# A nanobody against a MoaD/ThiS family protein

The starting design is a 114-residue nanobody (VHH) that meets its target with framework residues as well as all three CDR loops. The target is a MoaD/ThiS family protein from Chloroflexota, possibly just one domain of it. Nothing here rests on a binding measurement: structures and outcomes alike are predictions.

Target sequence: MIEITLKFTGEMWARVGIYQTAFEFEGATLGDLLQTIFARYNVRDLVLDANDQFIFRSGVLVNGRSAKYLGGLAAPIHDGAEVILMRPSIGAM

Starting nanobody: QVQLVESGGGLVQAGGSLRLSCAASGSTSSISMMGWYRQAPGKQRELVAAILSSGIINYADSVKGRFTLSRDNAKNTVYLQMNSLKPEDTAVYYCNVFTDGSYWGQGTQVTVSS

Residues are numbered sequentially along each chain, with no antibody numbering scheme. The nanobody's M33, Y37 and L47 cover a target loop containing L73, A74 and P76, while F98 lies against target G31, L48 and L73. Nanobody S102 and W104 hydrogen-bond to D32 in a target helix, and S32 and S53 reach target D52 and Q53.

Each mutant is compared with the parent sequence, meaning the best design so far.

## CDR2 and the neighbouring loops

What does S53T+G101L do, given that nanobody S53 hydrogen-bonds to target Q53 and G101 only grazes target Q35? The mutant ranks far lower, and the model cannot place it on the target with confidence. Threonine keeps a hydroxyl but adds a branch, while leucine adds bulk and restricts a flexible backbone. Either could be responsible.

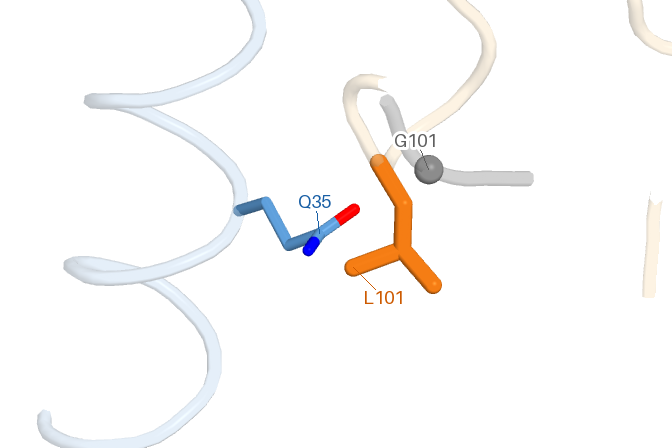
G101L near target Q35, overlaid on the parent's pose, with the old residue in gray, the new one in orange and the target in blue. In every panel, a dashed line is a polar contact in that particular model; some don't hold up in repeat predictions, and the text doesn't count them.

How does S53I fare, replacing the serine that hydrogen-bonds to target Q53? It is a poorer predicted binder. Isoleucine still rests against Q53 but cannot form that bond, and a branched, nonpolar side chain is probably an unsuitable neighbour for the glutamine's amide.

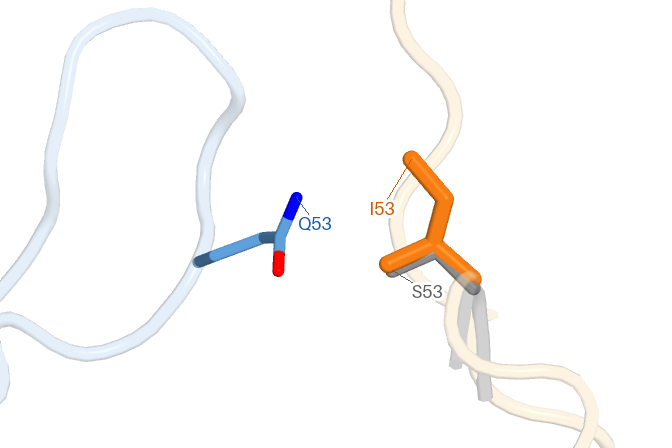
S53I beside target Q53.

What about S30R+L52Y, where nanobody S30 brushes target N51 and D52, and L52 brushes target G71? The modelled interface deteriorates sharply, leaving no reliable binding arrangement. Both substitutions enlarge residues at the fringe of the site, so crowding is possible, but such faint original contacts explain little.

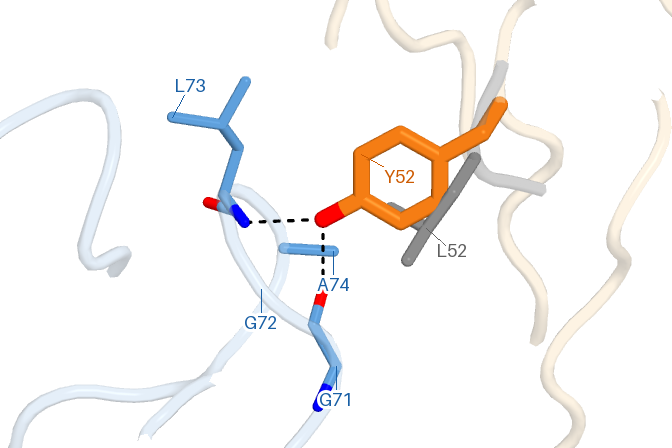
L52Y with target G71, G72, L73 and A74.

## The centre of the interface and CDR3

Nanobody G101 skims target Q35, and S102 hydrogen-bonds to target D32 through its side chain and to Q35 through its backbone, so what follows from G101L+S102V? A much weaker binder is expected, and its position on the target is uncertain. Valine has no hydroxyl to offer the aspartate, which is a plausible cost. However, G101L was also in the first mutant, so the blame cannot be assigned.

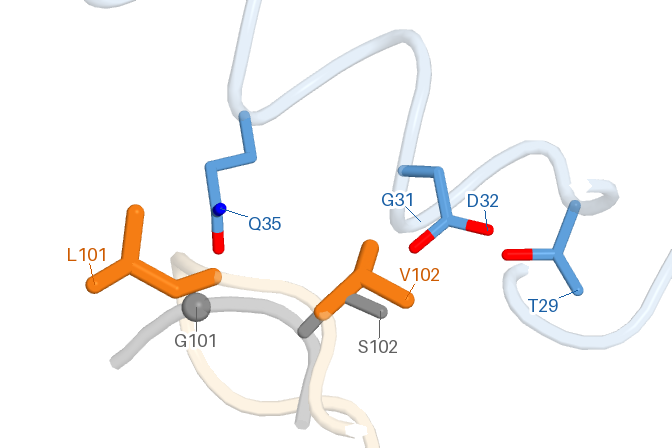
S102V and G101L, overlaid on the parent's pose, with target T29, G31, D32 and Q35.

What happens with M33L+I56R+F98L, when nanobody M33 rests on target L73 and A74, F98 sits against G31, L48 and L73, and I56 has no lasting contact? This mutant ranks far lower and finds no convincing placement. The leucines preserve nonpolar character but change the shapes that meet target L73, which may spoil the fit. A contribution from the arginine cannot be excluded.

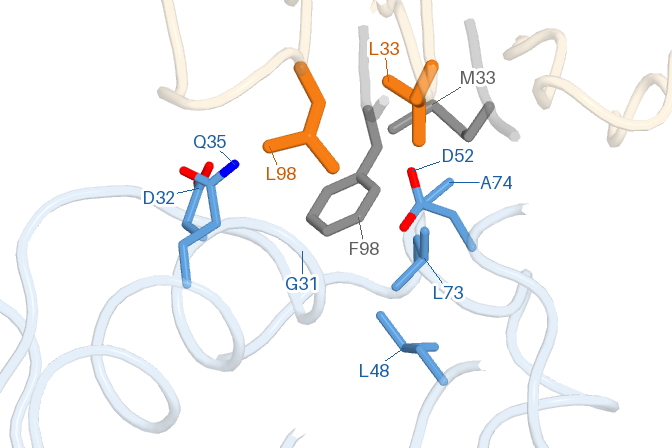
F98L and M33L among target G31, D32, Q35, L48, D52, L73 and A74.

How does the model treat S30K+M33W, which alters the nanobody's light touch on target N51 and D52 and its contact with L73 and A74? The pair is expected to hurt badly, and no dependable complex emerges. A rigid tryptophan may not fit where a flexible methionine does, although the lysine's effect is not separated from it.

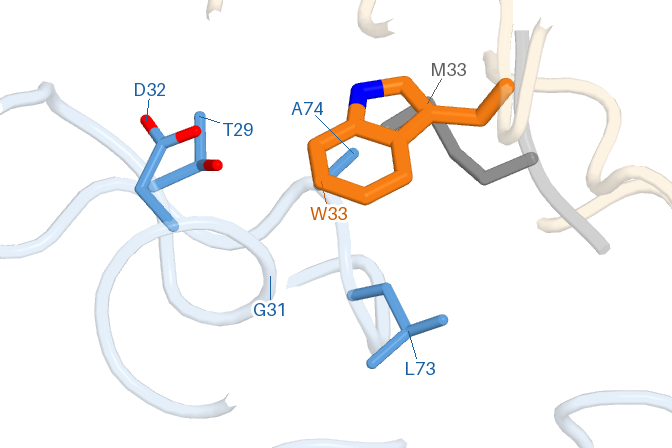
M33W with target T29, G31, D32, L73 and A74.

What is the effect of N96L, at a CDR3 asparagine that makes only marginal contact with target T29 and D32? The result is a far poorer predicted binder with no well-defined docking. So light a contact does not account for the loss. Perhaps the neutral amide suits these polar neighbours, or helps hold CDR3 in shape.

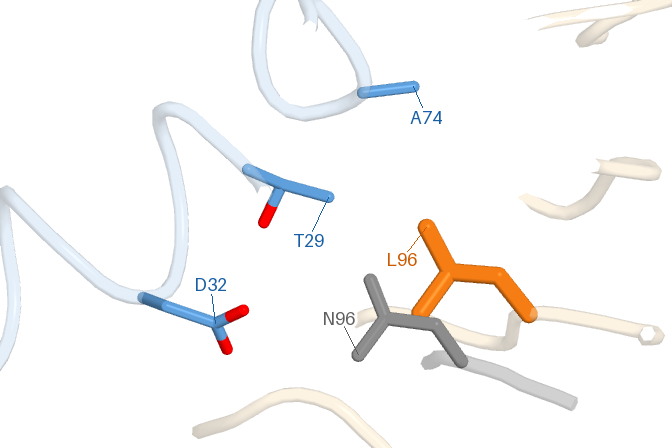
N96L near target T29, D32 and A74.

Where does S32Y+G101R lead, given that nanobody S32 lies against target D52 and hydrogen-bonds to its backbone, while G101 grazes Q35? The modelled interface deteriorates greatly, and the nanobody's placement becomes unreliable. A broad aromatic ring may be hard to accommodate beside D52, but this pair does not reveal which substitution matters.

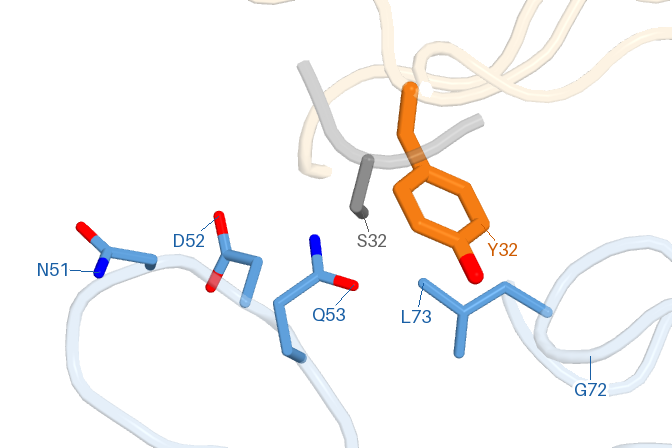
S32Y with target N51, D52, Q53, G72 and L73.

What comes of N96D+D100E, with nanobody N96 lightly touching target T29 and D32, and D100 making a backbone hydrogen bond to target R44? The mutant is expected to be a much weaker binder, and the model settles on no trustworthy arrangement. Aspartate at 96 would put a negative charge near target D32, so repulsion is one candidate, though the two substitutions are entangled here.

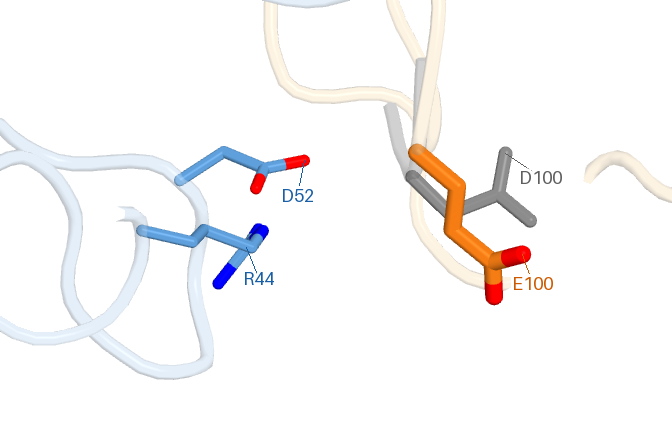
D100E with target R44 and D52.

How does G101N do by itself, at the glycine that skims target Q35? It ranks far lower, without a credible binding position. The contacts offer no clear reason. In this parent sequence, the loop may depend on glycine's flexibility or small size.

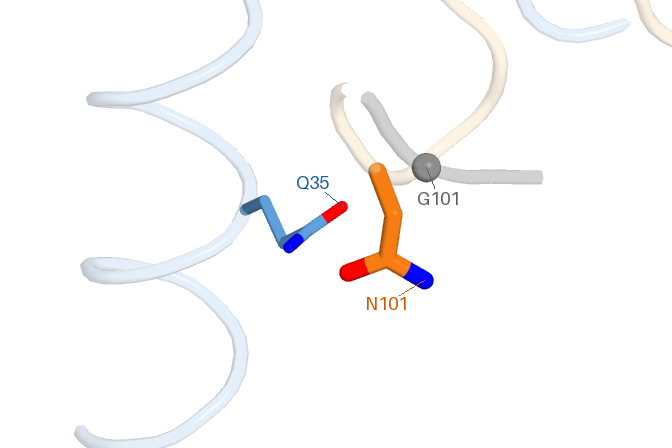
G101N near target Q35, overlaid on the parent's pose.

And M33L alone, at the methionine lying on target L73 and A74? It is expected to hurt severely, again leaving the complex poorly defined. This substitution is therefore enough to produce a large loss like that of the earlier triple mutant. Leucine is similar in size and also nonpolar, which suggests that methionine's slender, unbranched shape is what suits this patch.

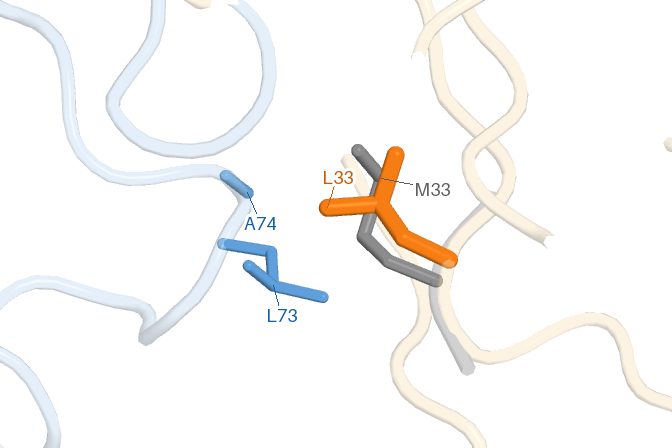
M33L against target L73 and A74.

## The rim, from target R44 to G71

Nanobody L52 and N58 both just reach target G71, so what does L52V+N58Q bring? It is a much poorer predicted binder that cannot be docked with any certainty. One side chain shortens and the other lengthens, with little change in chemistry, and their weak contacts leave the result unexplained.

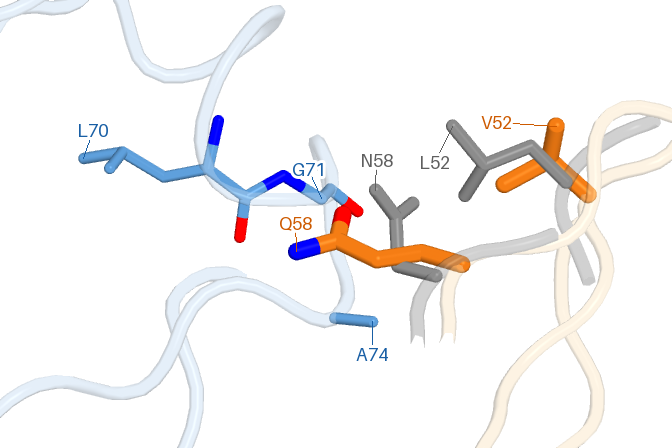
N58Q and L52V with target L70, G71 and A74.

What does D100E do alone, at the aspartate whose backbone hydrogen-bonds to target R44? The modelled interface improves, and this mutant becomes the parent sequence. The backbone hydrogen bond at position 100 now goes to target D52. Since the charge is unchanged, the longer side chain may act by letting the loop settle differently. The result also points to N96D as the likely liability in the earlier pair.

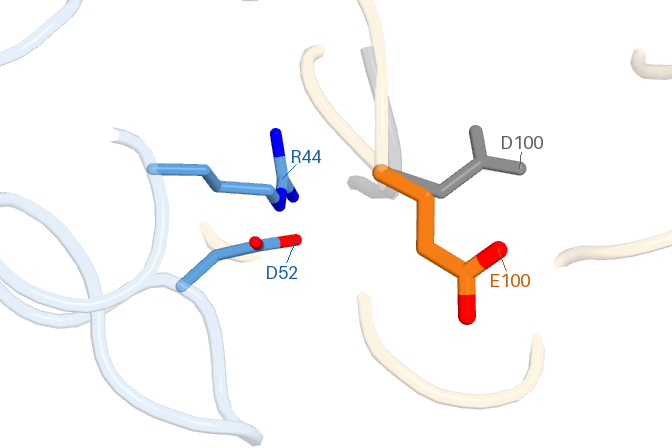
D100E with target R44 and D52.

How does S32R+S53R compare, now that nanobody S32 simply rests against target D52 and S53 hydrogen-bonds to Q53? A stronger binder is expected, and both substitutions are carried forward. Nanobody R32 forms a salt bridge with target D52 and a hydrogen bond to Q35, despite lying near the like charge of target R44. R53 keeps no steady contact, so the bond to Q53 is evidently dispensable in this combination.

The whole nanobody also shifts. Its L47 gains contact with target A74, N58 settles against G71, and the S102 backbone bonds to D32. In exchange, nanobody Q44 loses its hydrogen bond to target H78, R45 leaves A28, and F98 leaves L48. The salt bridge is an appealing explanation for the gain, but neither arginine is introduced alone.

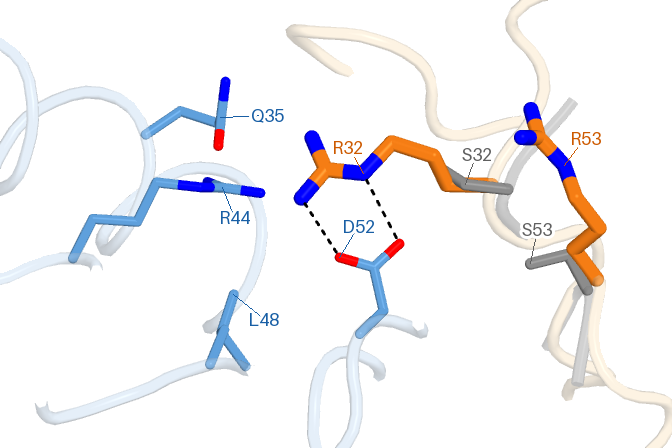
S32R and S53R with target Q35, R44, L48 and D52, the earlier nanobody overlaid on the new pose.

What happens when R32W replaces the nanobody arginine that pairs with target D52, bonds to Q35 and sits near R44? The mutant ranks far lower and has no secure placement. Tryptophan removes the possible repulsion from R44, but it also gives up the salt bridge and brings a bulky ring. Together with the tyrosine mutant, this suggests that the site suits a flexible, polar side chain better than an aromatic one.

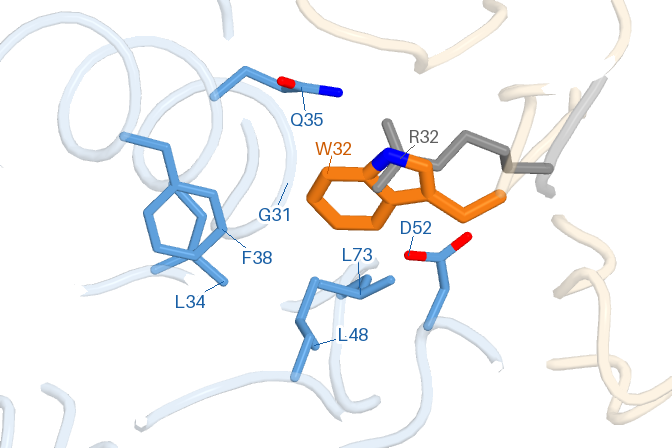
R32W among target G31, L34, Q35, F38, L48, D52 and L73.

What about L52Q+N58H+G101R, where nanobody L52 brushes target D52, Q53 and L73, N58 lies on G71, and G101 grazes D32? This is a better predicted binder, and all three substitutions are kept. Nanobody Q52 hydrogen-bonds to target Q53, H58 covers both L70 and G71, and the R45 backbone gains a hydrogen bond to target H78. R101 makes only slight contact with D32.

A polar partner for Q53 and a broader contact around G71 probably help, though no substitution is isolated. Position 101 can clearly do without glycine in this setting, despite the earlier losses.

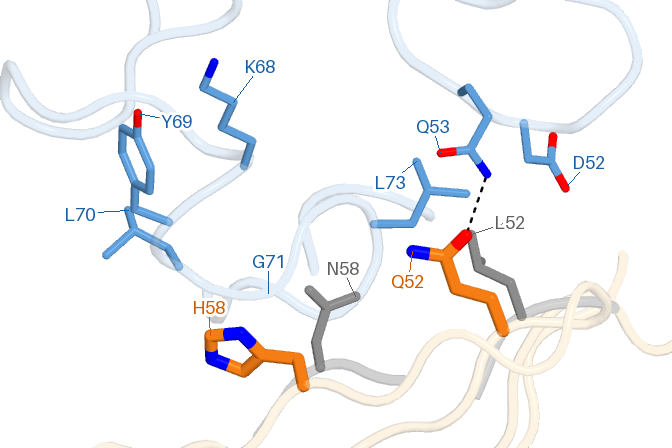
N58H and L52Q with target D52, Q53, K68, Y69, L70, G71 and L73.

## The resulting complex

The best design carries S32R+L52Q+S53R+N58H+D100E+G101R. It ranks far higher than the starting nanobody, and its interface is modelled with confidence.

Final nanobody: QVQLVESGGGLVQAGGSLRLSCAASGSTSSIRMMGWYRQAPGKQRELVAAIQRSGIIHYADSVKGRFTLSRDNAKNTVYLQMNSLKPEDTAVYYCNVFTERSYWGQGTQVTVSS

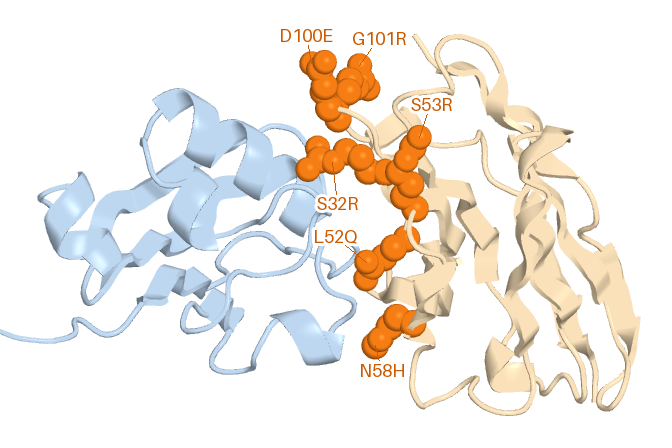
The whole final complex, with the target in pale blue, the nanobody in pale orange and the side chains that differ from the start as orange spheres.

## What this target wants from a binder

The predictions favor a close, largely nonpolar fit over target L73, A74 and P76, supplied by nanobody M33, Y37 and L47, with Y37 also bonding to the A74 backbone. Nanobody F98 covers target G31 and Q35, W104 rests on T29, and the S102 hydroxyl serves D32. Of these positions, only 33 is tested alone, and even leucine is a poor replacement for its methionine.

Around that centre, the favored nanobody has arginine at 32 to reach target D52 and Q35, glutamine at 52 to bond with Q53, and histidine at 58 against L70 and G71. Each arrives with other substitutions, so its individual worth is uncertain. Glutamate is preferred to aspartate at 100, although it holds no steady contact in the final model.

The predictions argue against aromatic rings at nanobody position 32, isoleucine at 53, and leucine or probably aspartate in place of N96. Position 101 calls for care, since asparagine hurts in the starting design while arginine is accepted once other residues have changed.